The target is a SPOR domain-containing protein from Alphaproteobacteria, possibly a single domain of the full protein.

Target sequence: MAHPSRHWVQVATGRDLDALKFDWRRLTRRVPDLLGKQKPHVASWGRATRLLAGPFRNEGDARDLASALRAEGLDSFTFTSGDGEEVSEL

The starting design is a 78-residue minibinder: SEEEERILLALLYIRQQKNPEAQEVLKSLADKQVEQQKDKLSEEEIEEYKAAFMRQFLPGYFYDGNPETAEKILEEFQ

Structure prediction before any mutation:
């Protein structure tokens, strides 16, 4: 399994991948300076799915992005994937 | 796990419309979520972090079960 532990910024949660694709486009349009160079990723969260920006090797970089997103009024927080935890590009 | 058990307990309370009990469990989950970050965040940022977590978490897990109850609980985290 080639899924090393990495840091991410969770920007949305949902159960429908097509809805998460729409959410990503909406978010990047709203905050292009923060998310415009990021690619969307997804990971399981129990019965739901996380929408993630990243990866970040440095936890501080993820925390800084999450804080900047919250300052723009967006719900965001950090997520650190474990070794072997699947995170896939959306 | 303890997180999974707390999530199931909150789900049960939400389905039963036991809002205060659900809020207590959900506050414990939000506190746990922010625990790794507390040394790096001000008190105001900690509350914003917990609110952001709850606003994603509740719709993602519980909205299908009881959306009115989920919305009422969210009002307590604003």
């Amino acid at each position: 399994m080639a899924h090393p532990s990495r840091h991410w910024v969770q920007v949305a949660t949902g159960r429908d991948l097509d809805a998460l694709k729409f959410d990503w486009r909406r978010l990047t349009r709203r905050v292009p300076d923060l998310l415009g160079k990021q690619k969307p990723h997804v990971a399981s969260w129990g019965r739901a799915t996380r929408l993630l920006a990243g990866p970040f090797r440095n936890e501080g970089d993820a925390r800084d992005l999450a804080s900047a997103l919250r300052a723009e009024g967006l719900d965001s927080f950090t997520f650190t994937s474990g070794d072997g935890e699947e995170v896939s590009e959306l | 796990s303890e997180e999974e058990e707390r999530i199931l307990l909150a789900l049960l309370y939400i389905r039963q419309q036991k809002n205060p009990e659900a809020q207590e469990v959900l506050k414990s989950l939000a506190d746990k979520q922010v625990e790794q970050q507390k040394d790096k965040l001000s008190e105001e940022e900690i509350e914003e972090y917990k609110a952001a977590f709850m606003r994603q978490f509740l719709p993602g897990y519980f909205y299908d079960g009881n959306p009115e109850t989920a919305e009422k609980i969210l009002e307590e985290f604003q």

The site spans target strands bearing Q10, T13, W45, F77 and T78, loop residues such as R47 and D75, and helices bearing D23, E59 and R63. All structures and outcomes here are model predictions rather than experimental findings.

At the start, the binder's third helix lays Y49, F53 and F57 against the target, while its R55 and Q56 make polar contacts. Substitutions always refer to the binder, and each variant is compared with the baseline, the best design so far.

Problem. How does a variant with Q37K and Y49F compare with the starting design?

Solution. The predicted effect is negative, and no reliable pose emerges. Loop residue Q37 originally hydrogen-bonds to target E59, R63 and T78, while Y49 rests on target R70 and F77 and bonds to T78. Lysine cannot accept hydrogen bonds and may repel target R63, though neither substitution is tested alone.

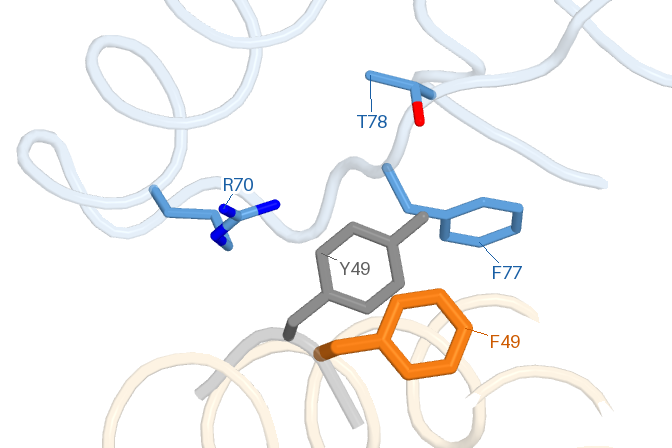
Y49F beside target R70, F77 and T78, with the old side chain gray, the new one orange and target residues blue. These views use one predicted model apiece and draw its polar contacts as dashes; the text counts only contacts that most of the models share.

Problem. What happens with the loop substitutions D39S and Y61N?

Solution. Predicted affinity rises, and both enter the baseline. D39 has no stable contact, whereas serine hydrogen-bonds to target E59 and R63, plausibly helped by removing a negative charge near E59. N61 gives up tyrosine's bonds to the backbone of target W45 and G46 and only grazes T13 and D75.

The pose also shifts. Binder E4 meets target G46, binder L8 and L11 reach target R47, and binder R15 leaves that like-charged arginine. Binder Q37 loses its bonds to target E59 and R63. The gain cannot be assigned to one substitution.

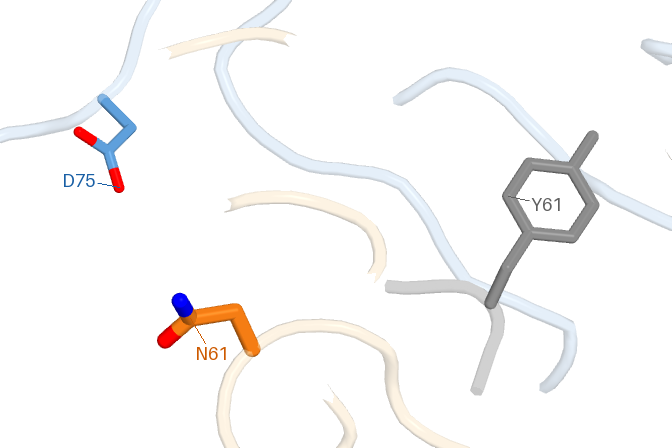
Y61N near target D75, with the old binder overlaid on the new pose.

Problem. What do E4S and S39D do to the baseline?

Solution. The variant comes out behind in the prediction. In the first helix, S4 hardly reaches target G46, against which E4 packs. Aspartate at 39 forfeits serine's bonds to target E59 and R63. New contacts elsewhere, including a salt bridge from binder K40 to target E59, apparently do not compensate.

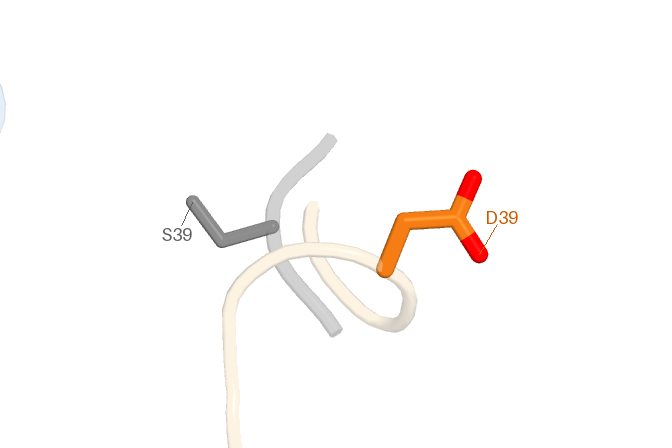
S39D with the old binder overlaid on the new pose and no target residue close enough to draw.

Problem. How do R55L and Q56V, both in the third helix, affect the design?

Solution. Predicted affinity falls sharply, and the pose becomes uncertain. Baseline R55 forms a salt bridge with target D75. Q56 packs against target A12 and F77 and hydrogen-bonds to T13 and the backbone of Q10 and D75. Leucine and valine side chains can make none of these polar bonds, which probably explains the loss.

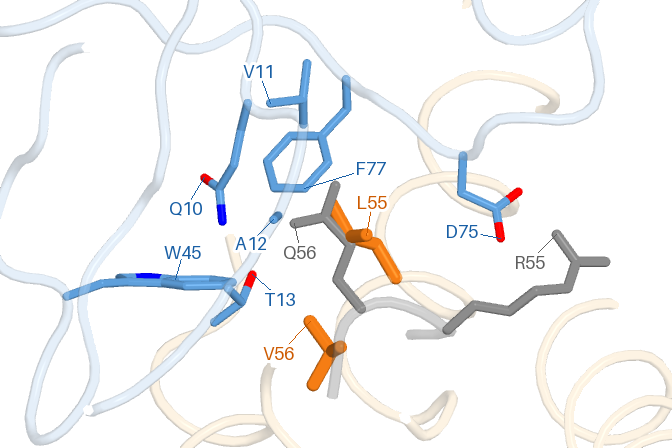
R55L and Q56V amid target Q10, T13, D75 and F77.

Problem. Where does a variant carrying I7L and F53R stand?

Solution. It scores far below the baseline, without a dependable pose. I7, in the first helix, lies against target W45, and F53 contacts both target W45 and F77. Leucine keeps position 7 hydrophobic, so the likelier culprit is the charged arginine placed against two aromatic rings.

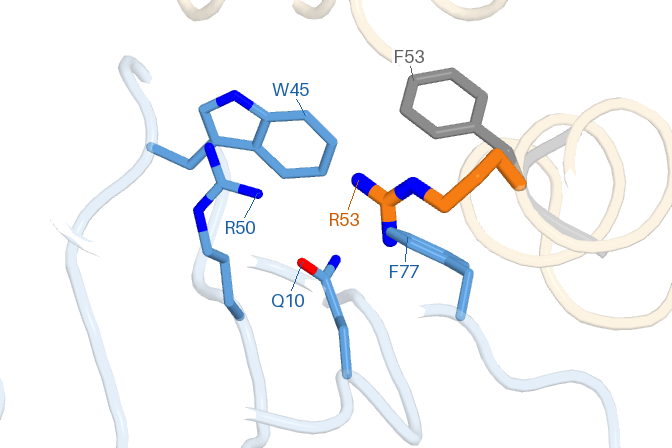
F53R near target W45, R50 and F77, with the variant overlaid on the earlier pose.

Problem. What follows from introducing two tyrosines, L11Y and S39Y?

Solution. The predicted effect is strongly negative, and the binder cannot be placed with confidence. Baseline L11 packs against target R47, and S39 bonds to target E59 and R63. Tyrosine retains a hydroxyl but holds it much farther out than serine does, and its ring could crowd either position.

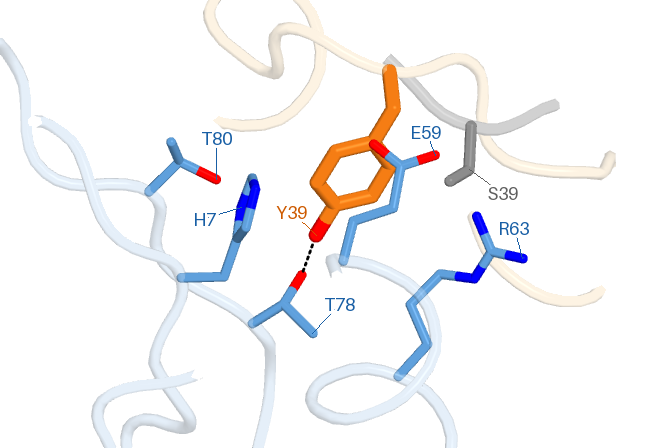
S39Y near target H7, E59 and R63.

Problem. How does the design respond to A52K and Y63N?

Solution. It is much inferior by the score, with no trustworthy pose. A52, in the third helix, sits against target D75 and S76, and loop residue Y63 touches target A19. Lysine might pair with target D75 but may be too long for alanine's space, while asparagine removes an aromatic surface.

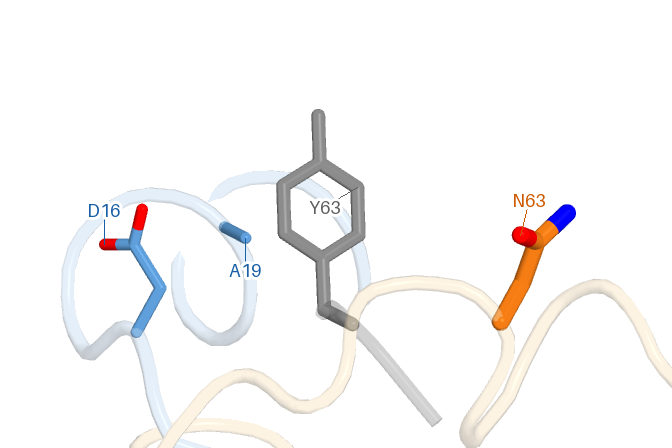
Y63N near target D16 and A19, with the variant overlaid on the earlier pose.

Problem. What is the effect of the neighbouring substitutions E48W and Y49K?

Solution. The variant comes out far behind in the prediction, its placement unresolved. Baseline E48 rests on target R70, while Y49 covers target F77 and T78 and bonds to the T78 backbone. Exchanging an acid for a bulky ring and a ring for a positive charge probably suits neither the arginine nor the hydrophobic patch.

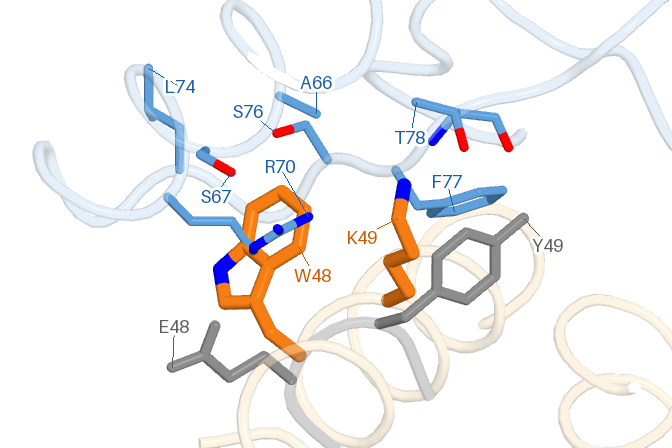
E48W and Y49K near target R70, F77 and T78, with the variant overlaid on the earlier pose.

Problem. How does Y49F fare alongside E44K?

Solution. This variant scores above the baseline, and both substitutions carry forward. F49 still packs against target F77 and T78 without tyrosine's hydrogen bond, suggesting that the ring matters more than the hydroxyl. Position 44, also in the third helix, has no stable target contact before or after.

Elsewhere, binder E3 gains contact with target W45 and a salt bridge to R50, and binder Q33 bonds to the backbone of target T78. Credit remains shared, but Q37K now looks the likelier cause of the first variant's decline.

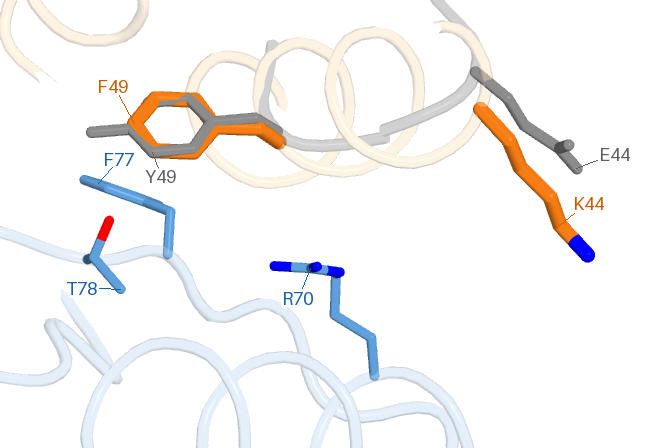
Y49F and E44K, with target R70, F77 and T78.

Problem. What results from combining S39D with F77Y in the binder's fourth helix?

Solution. Predicted affinity falls steeply. In this baseline, S39 only brushes target E59 and R63, and binder F77 only brushes target R29. Neither replacement holds a contact, and backbone hydrogen bonds involving binder K38 and Q56 disappear. Repulsion between D39 and target E59 may contribute, but the contacts do not fully explain so large a drop.

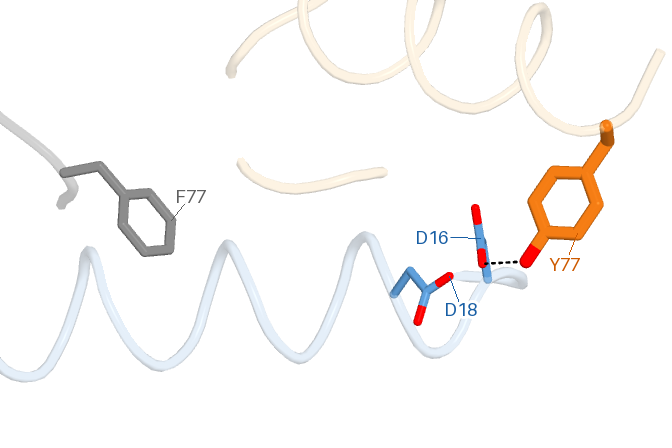
F77Y near target D16 and D18, with the old binder overlaid on the new pose.

Problem. How do I7V and R55H compare with the baseline?

Solution. The pair is inferior by the score. V7 still touches target W45, though binder E3 no longer packs there. H55 packs against and hydrogen-bonds to target D75 but loses arginine's salt bridge. Histidine is shorter and usually uncharged, so weaker pairing with the aspartate is a plausible cause.

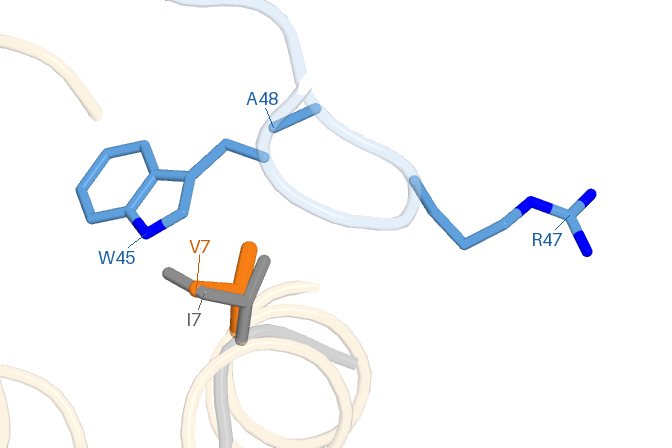
I7V beside target W45, R47 and A48.

Problem. What happens when I7L accompanies K38P?

Solution. The predicted effect is positive, and both join the baseline. L7 keeps the contact with target W45. P38 trades a backbone hydrogen bond to target E59 for packing against E59 and T80, and its ring may stiffen the loop.

Binder Q33 moves from target T78 to W45, binder Q37 gains a bond to the T78 backbone, and binder E3 loses its packing on W45 and its salt bridge. Leucine is evidently tolerated at 7, which strengthens the case against F53R.

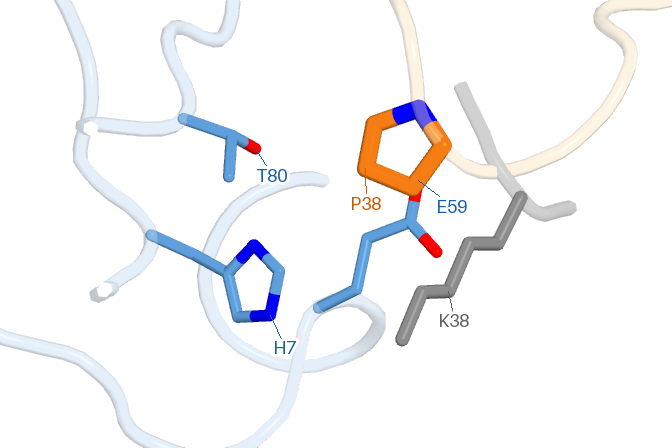
K38P beside target H7, E59 and T80.

Problem. What do K32V, in the second helix, and N66E, in a loop, do?

Solution. The variant scores far below the baseline and lacks a credible pose. Neither original residue holds a steady target contact, so the interface offers no explanation. An effect on the binder's own fold or charge is possible.

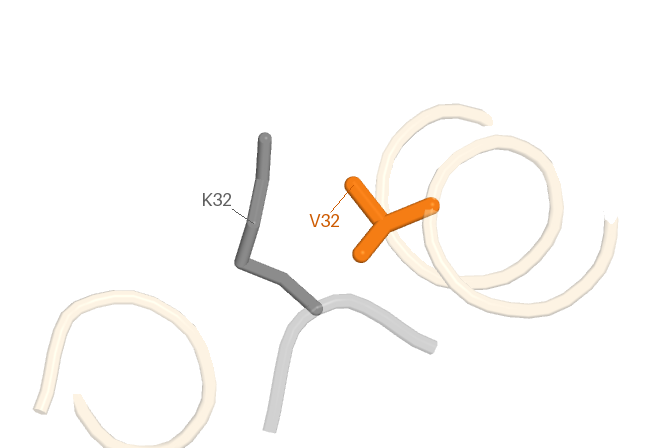
K32V with the variant overlaid on the earlier pose and no target residue close enough to draw.

Problem. How does the design fare with P38K and F53V?

Solution. Predicted affinity falls markedly, with no well-defined pose. The reversion removes the proline that packs against target E59 and T80, and valine is probably too small to span target W45 and F77. Since earlier baselines tolerate K38, suspicion falls mainly on F53V.

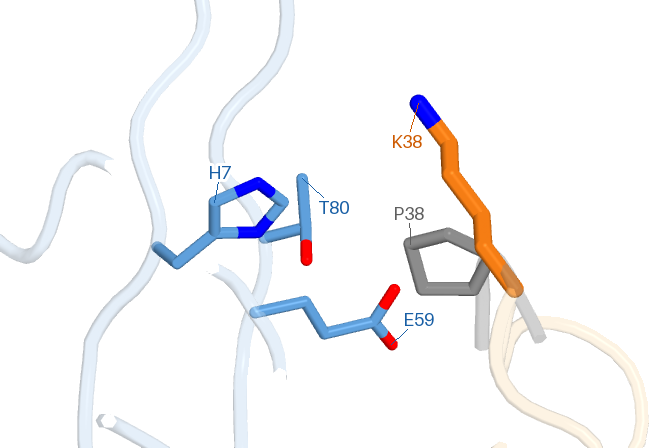
P38K beside target H7, E59 and T80.

Problem. What is the outcome of S39Y together with E45V?

Solution. This design comes out well behind in the prediction, and its pose is unreliable. Baseline S39 bonds to target E59 through both backbone and side chain, while E45, in the third helix, forms a salt bridge with target R63. Valine cannot keep that bridge, and tyrosine may again crowd the loop.

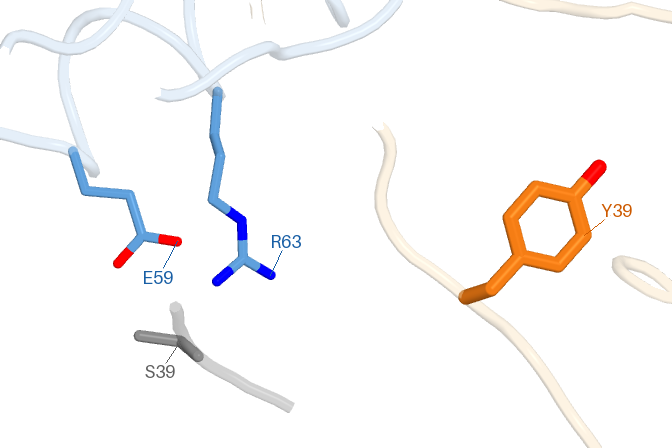
S39Y near target E59 and R63, with the variant overlaid on the earlier pose.

Problem. Where do E4F and A52E leave the design?

Solution. It is far inferior by the score, with no convincing placement. Baseline E4 lies against target G46, and A52 against target D75 and S76. Glutamate at 52 adds bulk and a like charge beside D75. Large losses accompany either charge here, suggesting limited room, although E4F may contribute.

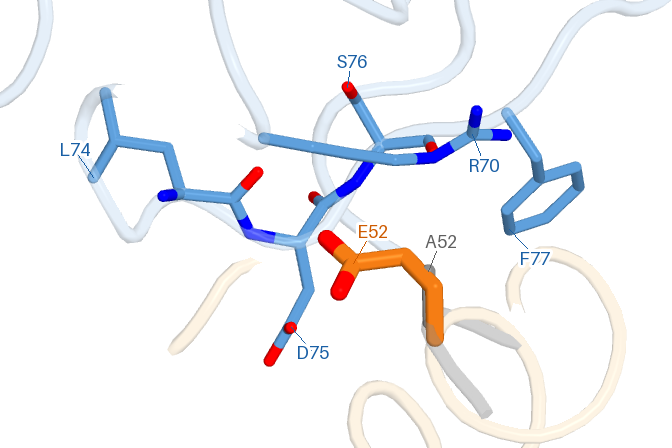
A52E near target R70, D75 and S76, with the variant overlaid on the earlier pose.

Problem. How do the acidic loop substitutions P38E and K40D perform?

Solution. The predicted effect is negative. E38 touches target H7 and makes a backbone bond to E59, but it loses proline's packing and brings its charge close to that glutamate. Position 40 only skims target R63 either way. Repulsion from E59 is a reasonable explanation.

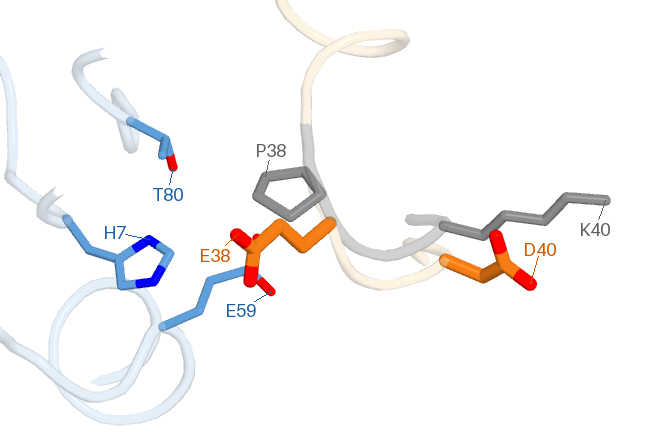
P38E and K40D, with target H7, E59 and T80.

Problem. What changes with L7N and Y63R?

Solution. Predicted affinity falls. N7 stays against target W45 and adds a bond to its backbone, but offers less hydrophobic surface. Baseline Y63 packs against target A12, A19, L20 and D23 and hydrogen-bonds to D23. Arginine keeps the backbone bonds to target T13, R15 and D16 and gains a salt bridge with D23, yet loses both alanines and approaches the positive R26. The new polar bonds apparently do not offset these costs.

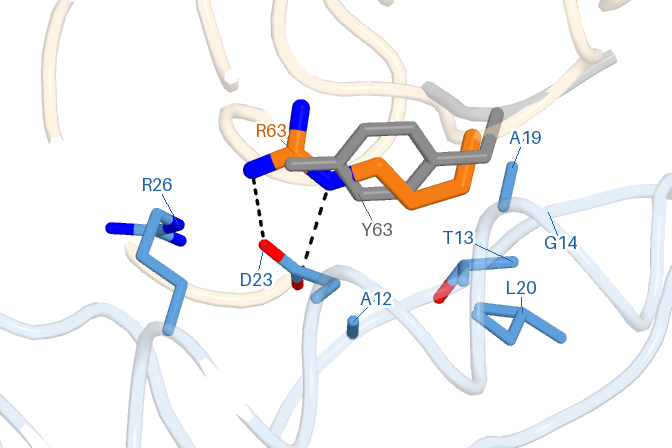
Y63R among target A12, A19, L20, D23 and R26.

The best design carries I7L, K38P, D39S, E44K, Y49F and Y61N. It scores far above the start, and its predicted interface is confident.

Final sequence: SEEEERLLLALLYIRQQKNPEAQEVLKSLADKQVEQQPSKLSEKEIEEFKAAFMRQFLPGNFYDGNPETAEKILEEFQ

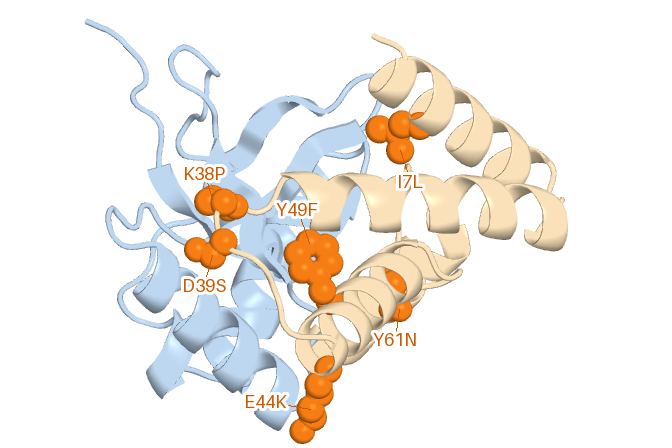
The final complex, with the target pale blue, the binder pale orange and side chains differing from the start as orange spheres.

Because substitutions come in pairs, the preferences at single positions are inferences. The predictions favor hydrophobic cover for target W45 and F77, supplied by binder L7, F49, F53 and F57. Around target D75, they favor a small residue at binder 52, arginine at 55 and a glutamine at 56 that bonds to the target backbone. Binder Y63 suits the patch at target A19, L20 and D23. Near target E59 and R63, they favor binder Q37, a compact, uncharged P38 and S39, and an acidic E45 to pair with the arginine.

The predictions disfavor acids at binder 38 or 39, bulk at 39 or 52, loss of the rings at 49, 53 or 63, and nonpolar replacements at 55 and 56.